Engineer: The target is an esterase from Desulfomicrobium. Its site combines a beta strand, neighbouring helices and the N-terminal tail.

Target: MARVQIELPQAWLYRVRLAVRVSDVNYGGHLGNDRVLGLAHEARVMWLSSLGLSEKDVGGAGLIMADAALVFQAEAFLGDELDVDLGVTEVRRSGFELVYRLTRVSDRAEIAVVKTGMVCFDYAARKVARVTESFARLLGVQA

Starting minibinder: SELEKVERDDEGRVHLRFKDKVVVTVEKDPDGAYYITINADFSLDINQEYFDKILEIALSVMER

Analyst: Every structure and binding outcome here is a computed prediction, not a laboratory measurement.

Engineer: Binder Phe42 rests against target Ile64, Val119, Phe121 and Val128; binder Asn47 has no stable contact. True or false: F42V with N47D strengthens binding.

Analyst: True, predicted binding improves, making this the working design. Val42 loses only target Val128, Asp47 stays free, and binder Ala40 gains a backbone hydrogen bond to target Ala66. The smaller side chain may let the strand pairing extend.

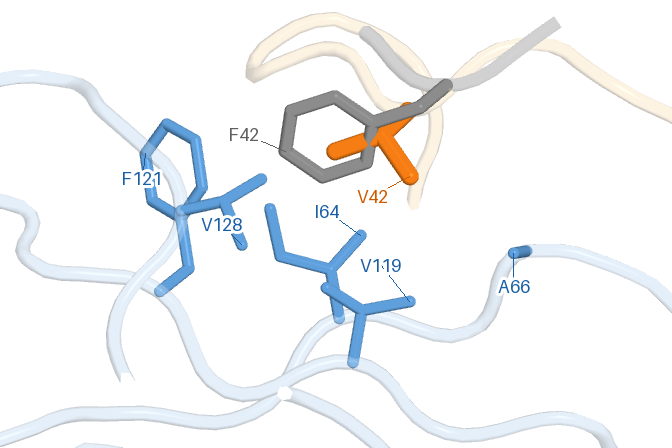
F42V beside target Ile64, Val119 and Phe121, with the old side chain gray, the new orange and target residues blue. Dashes in these pictures mark polar contacts in a single prediction; only those that persist from model to model count as bonds in the text.

Engineer: Next come I36V, T37L, L44Q and D52E. The old residues respectively touch target Leu70 and Phe72; Val4; Phe121, Tyr123 and Arg126; and, faintly, Leu37. My colleague expects weaker binding. Do you?

Analyst: No, predicted binding is stronger, and all are kept. Val36 retains target Leu70, Leu37 meets target Ala69, Gln44 retains target Tyr123, and Glu52 reaches target Leu37. Glutamate's extra length may help, but no change is isolated.

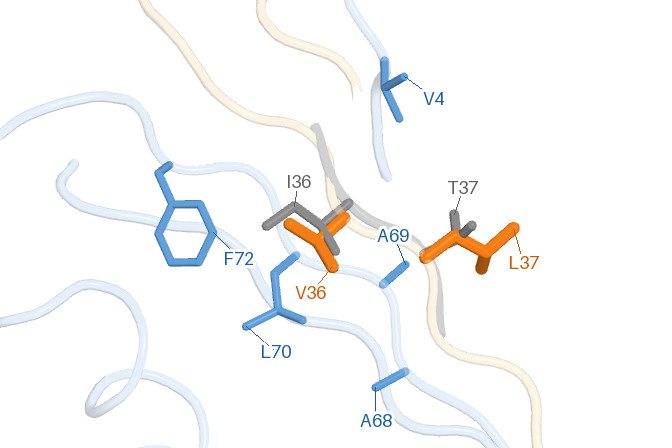
I36V and T37L near target Val4, Ala69, Leu70 and Phe72.

Engineer: Binder Ala33 grazes target Phe72, while Gln48 touches target His41 and hydrogen-bonds to Arg44 and the Leu37 backbone. Your verdict on A33L with Q48K?

Analyst: Unfavourable; predicted binding falls sharply. No reliable pose emerges, though lysine near target Arg44 could cause repulsion.

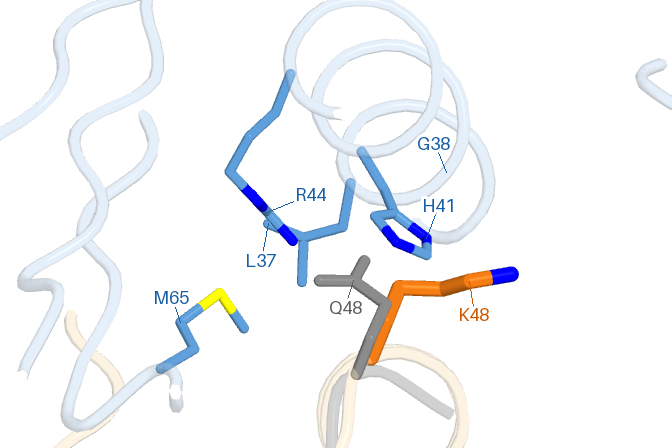
Q48K near target Leu37, His41 and Arg44.

Engineer: Binder Ile38 and Ala40 pair with the backbone of target Ala68 and Ala66. What's the likely effect of I38V with A40Y?

Analyst: Likely a large loss. Val38 keeps its hydrogen bond, but Tyr40 loses its own. The ring may be too bulky where the binder's strand ends.

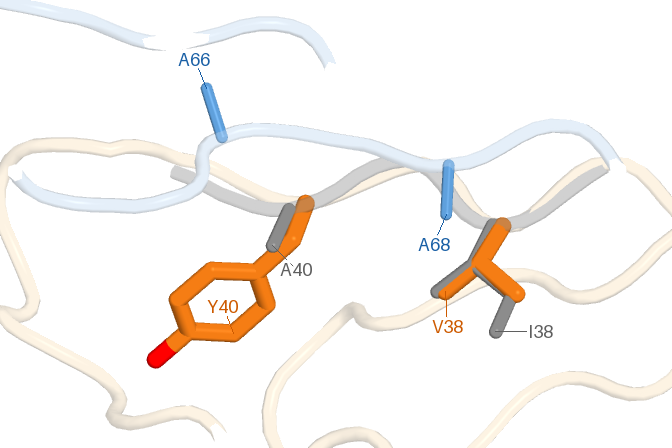
I38V and A40Y beside target Ala66 and Ala68.

Engineer: Binder Tyr35 lies against target Val4 and Val71, and Ala40 bonds to target Ala66. True or false: Y35L with A40V strengthens binding.

Analyst: False; predicted binding gets much weaker. Val40 keeps the bond, but Leu35 misses target Val71, and binder Val42 leaves target Ile64 and Val119. Lost hydrophobic packing is a plausible cause.

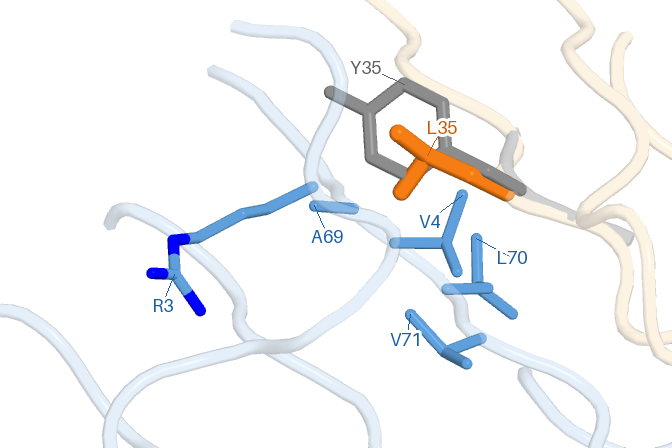
Y35L near target Arg3, Val4 and Val71.

Engineer: Consider A33Y, Y35R and K53L. Ala33 skims target Phe72, Tyr35 covers target Val4 and Val71, and Lys53 has no steady partner. Is binding poorer, as my colleague suspects?

Analyst: No, modelled binding improves, and these changes carry forward. Tyr33 spreads over target Phe72, Gln73 and Ala74. Arg35 keeps both valines and hydrogen-bonds to the target's Val4 backbone. Together these gains may outweigh the like charge of target Arg3 nearby.

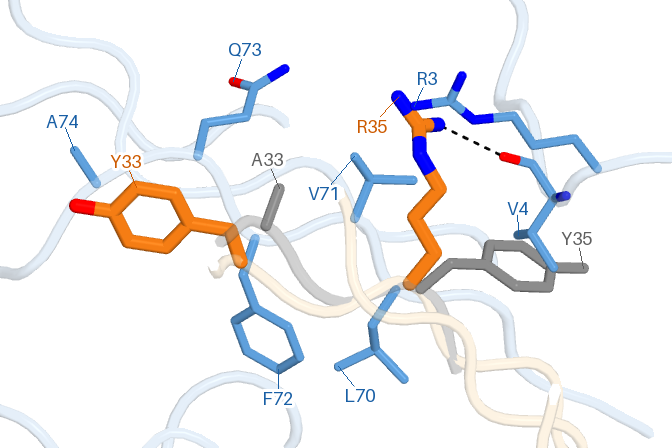
Y35R and A33Y along target Arg3, Val4 and Val71 to Ala74.

Engineer: What verdict would you give N39S, E52D, L55I and L59F? Asn39 brushes target Ala66 and Asp67; Glu52 touches target Leu37 and salt-bridges target Arg35; Leu55 contacts target Asp34, Leu37 and Leu70; Leu59 meets target Asn33 and Phe72.

Analyst: Unfavourable; computed binding drops steeply. Asp52 keeps the bridge but loses target Leu37, and binder Tyr33 slips off target Phe72 and Ala74. Most other contacts survive, leaving the size of the loss unexplained.

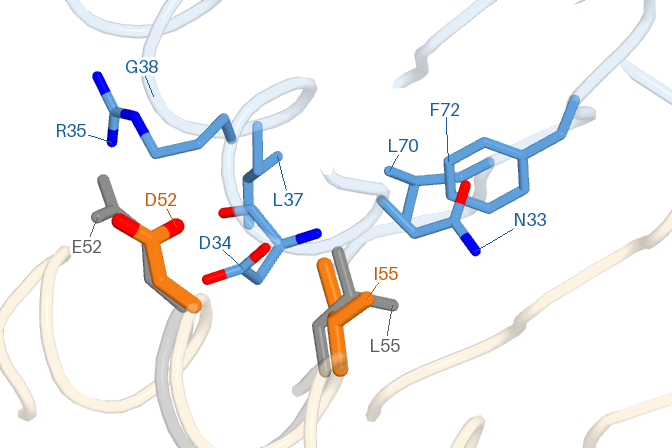
L55I and E52D near target Asp34, Arg35, Leu37 and Leu70.

Engineer: Binder Asp29 salt-bridges target Arg3, while Tyr34 and Ala40 pair with target Phe72 and Ala66. What should D29Q, Y34Q and A40V do?

Analyst: Likely weaken binding greatly. Gln29 and Gln34 lose contact, and Val40 bonds to target Ala68 instead, suggesting that the strand slips out of register.

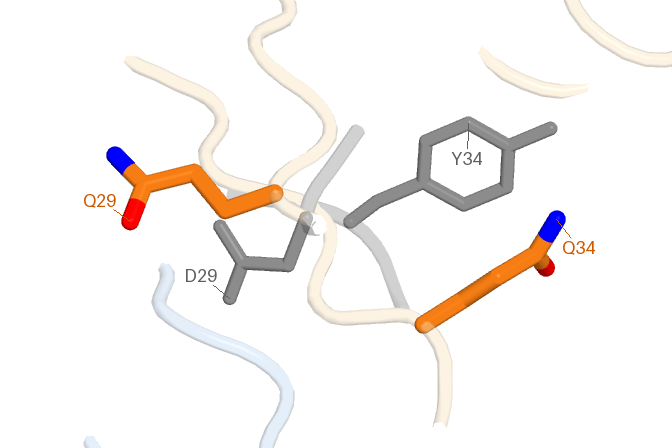
Y34Q and D29Q, with the old binder laid onto the new pose.

Engineer: Binder Tyr33 and Tyr34 touch target Phe72, Phe51 covers target Met65 to Ala68, and Leu55 meets target Leu37 and Leu70. True or false: Y33K, Y34W, F51K and L55W strengthen binding.

Analyst: False; predicted binding is far weaker, with no dependable placement. Charge and extra bulk in a hydrophobic patch may be responsible.

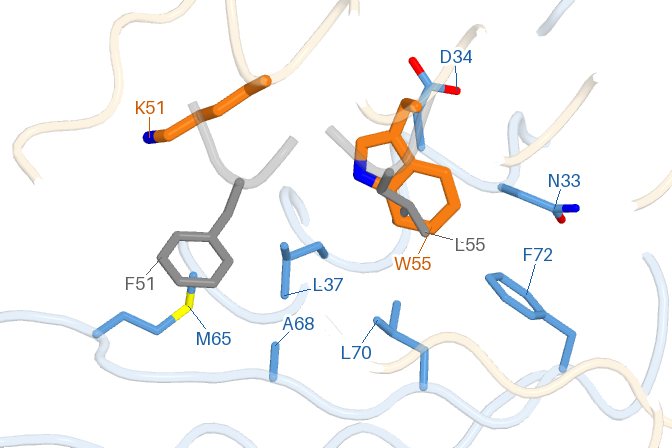
L55W and F51K near target Leu37, Met65 and Leu70.

Engineer: Binder Gln48 engages target Leu37, His41 and Arg44; Glu56 sits against the like charge of target Asp34. Do Q48F and E56R weaken binding, as my colleague thinks?

Analyst: No, predicted binding is comparable, and the working design stands. Arg56 salt-bridges target Asp34, while Phe48 contacts target His41 and Met65 without glutamine's hydrogen bonds. Gains and losses may cancel.

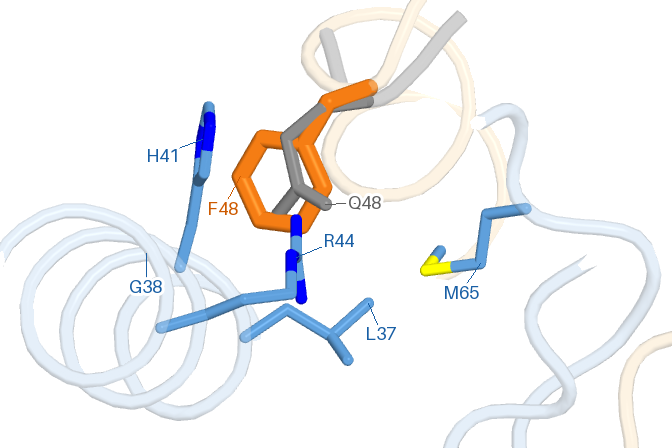
Q48F near target His41, Arg44 and Met65.

Engineer: Your verdict on L37Q, F51Y and L55Q? Binder Leu37 grazes target Val4, Ala68 and Ala69, Phe51 covers target Met65 to Ala68, and Leu55 touches target Asp34, Leu37 and Leu70.

Analyst: Strongly unfavourable in the prediction. Gln37 bonds to the target's Ala68 backbone, but Tyr51 disengages and Gln55 loses both target leucines. Polar groups probably suit this patch poorly.

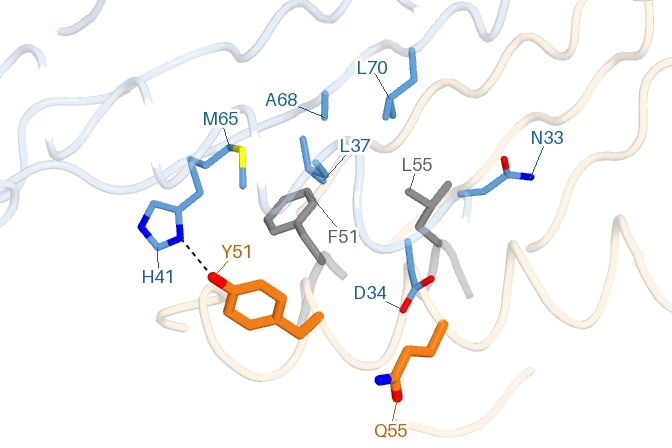
F51Y and L55Q near target Leu37, Met65, Ala68 and Leu70.

Engineer: Binder Tyr34 pairs with target Phe72, and Leu55 spans target Leu37 and Leu70. What's the likely effect of Y34W with L55M?

Analyst: Likely a large loss. Trp34 keeps its contacts, Met55 trades target Leu37 for Phe72, and binder Asp29 loses its salt bridge. Leucine's shape may matter, though tryptophan could share the blame.

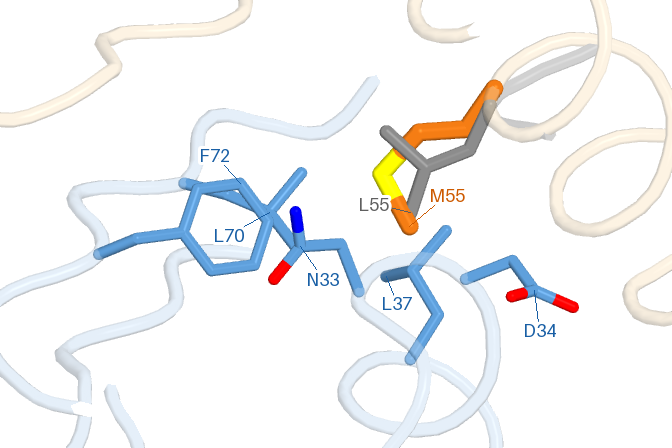
L55M among target Leu37, Leu70 and Phe72.

Engineer: Binder Tyr33 and Leu59 touch target Phe72, Val42 meets target Ile64 and Ala66, and Leu55 spans the two target leucines. True or false: Y33R, V42L, L55K and L59M strengthen binding.

Analyst: False; computed binding is much weaker, and the pose is uncertain. Burying Lys55 against leucines is one plausible cost.

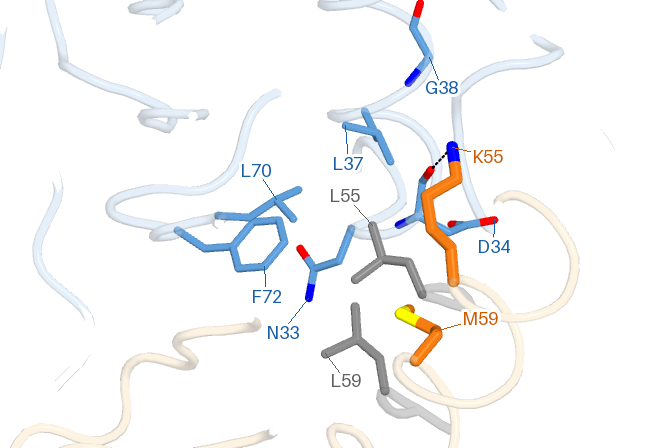
L55K and L59M near target Asn33, Leu37, Leu70 and Phe72.

Engineer: Binder Val23 has no lasting contact, and Glu56 touches target Asp34. My colleague expects poorer binding from V23T with E56Q. Is that so?

Analyst: No, predicted binding strengthens, and both join the working design. Thr23 stays free, while Gln56 keeps the contact, probably with less repulsion.

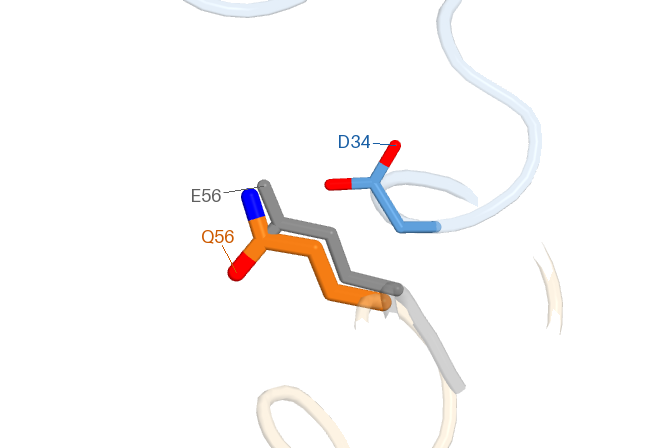
E56Q beside target Asp34.

Engineer: How would you judge K28D, V36L, Q44I and E52T? The old residues respectively touch target Arg3 faintly, Leu70, Tyr123, and both Arg35 and Leu37.

Analyst: Unfavourable; modelled binding falls a long way. Asp28 and Ile44 lack partners, and Thr52 loses the salt bridge. Leu36 keeps its backbone bond, but its side chain and binder Leu55 both leave target Leu70. These losses probably add up.

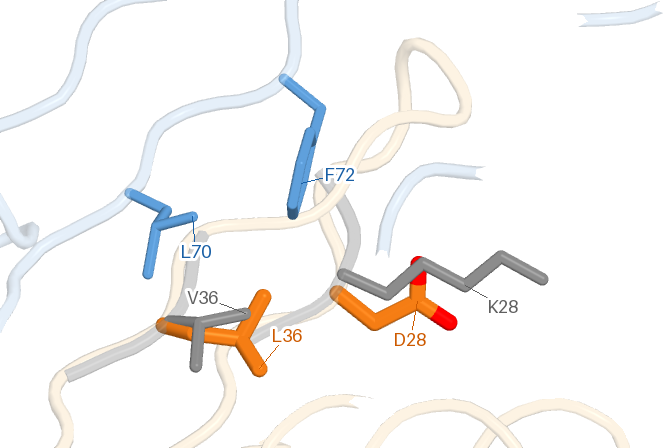
V36L and K28D with target Leu70 and Phe72.

Engineer: Binder Glu7 and Pro30 make no stable target contact. What do you expect from E7K with P30E?

Analyst: Likely no real change, so neither is kept. Both remain without partners, and binder Asp29 loses its bridge to target Arg3, suggesting that bridge is dispensable.

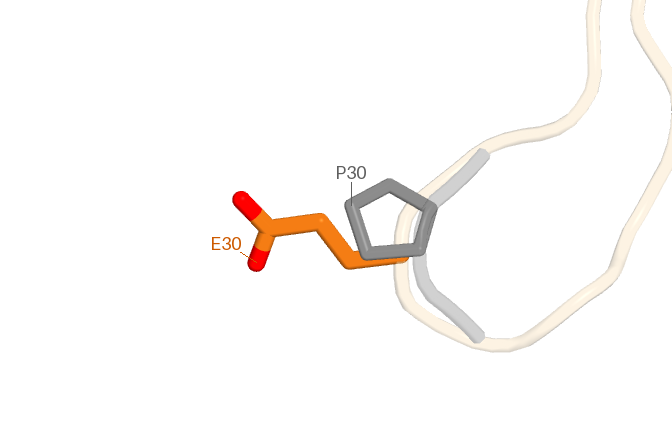
P30E, with no target residue close enough to draw.

Engineer: True or false: D20Y, D45P, F51W and M62A strengthen binding. Of the old residues, only Phe51 has steady contacts, with target Met65 to Ala68.

Analyst: True, predicted binding improves, and all are kept. Trp51 adds target Leu37, and Pro45 settles on target Ile64 and Phe121; Tyr20 and Ala62 stay free. The added packing may outweigh contacts lost by binder Val42 and Gln44.

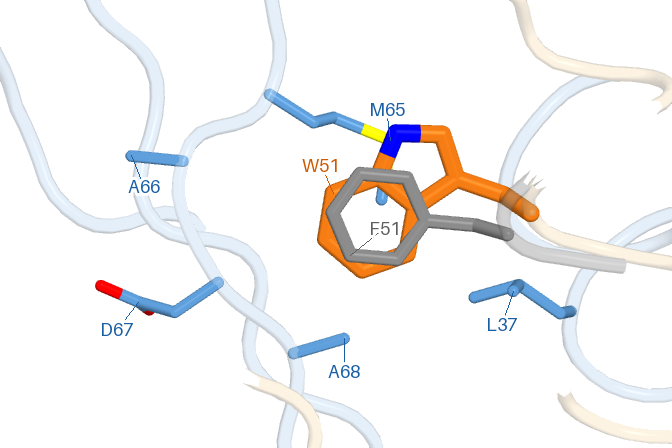
F51W against target Leu37 and Met65 to Ala68.

Engineer: Binder Tyr34 pairs with target Phe72, and Gln56 touches target Asp34. Does my colleague's expectation of weaker binding hold for Y34D with Q56A?

Analyst: No, predicted binding is comparable, and the working design stays. Both contacts persist, so these particular side chains appear replaceable.

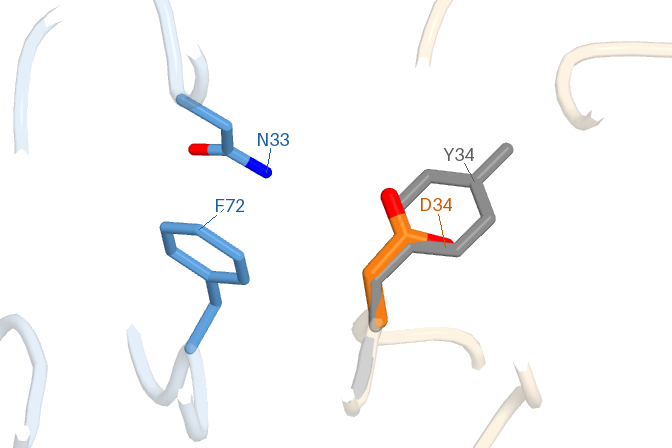
Y34D near target Asn33 and Phe72.

Engineer: Which design is best overall?

Analyst: The one completed by D20Y, D45P, F51W and M62A, predicted to bind far better than the start, with a confidently modelled interface: SELEKVERDDEGRVHLRFKYKVTVTVEKDPDGYYRVLINADVSQPIDQEYWELILQIALSVAER

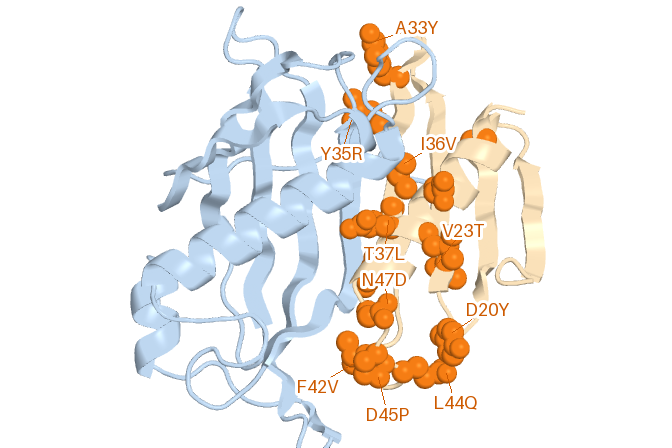
The final complex, target pale blue and binder pale orange, with side chains that differ from the start as orange spheres.

Engineer: What does this target want from a binder?

Analyst: The predictions favour backbone pairing from binder positions 34, 36, 38 and 40 to target Phe72, Leu70, Ala68 and Ala66, with compact Val36 and Ala40. Binder Tyr33 and Arg35 broaden that contact, while Val42 and Pro45 cover target Ile64.

On the binder's helix, they favour tryptophan or phenylalanine at 51 and leucine at 55 for hydrophobic packing, Glu52 facing target Arg35, and a neutral residue at 56 beside target Asp34. They disfavour bulk at 40, lysine at 48, lysine or tyrosine at 51, and replacing Leu55. Because the changes come in groups, each preference remains an inference.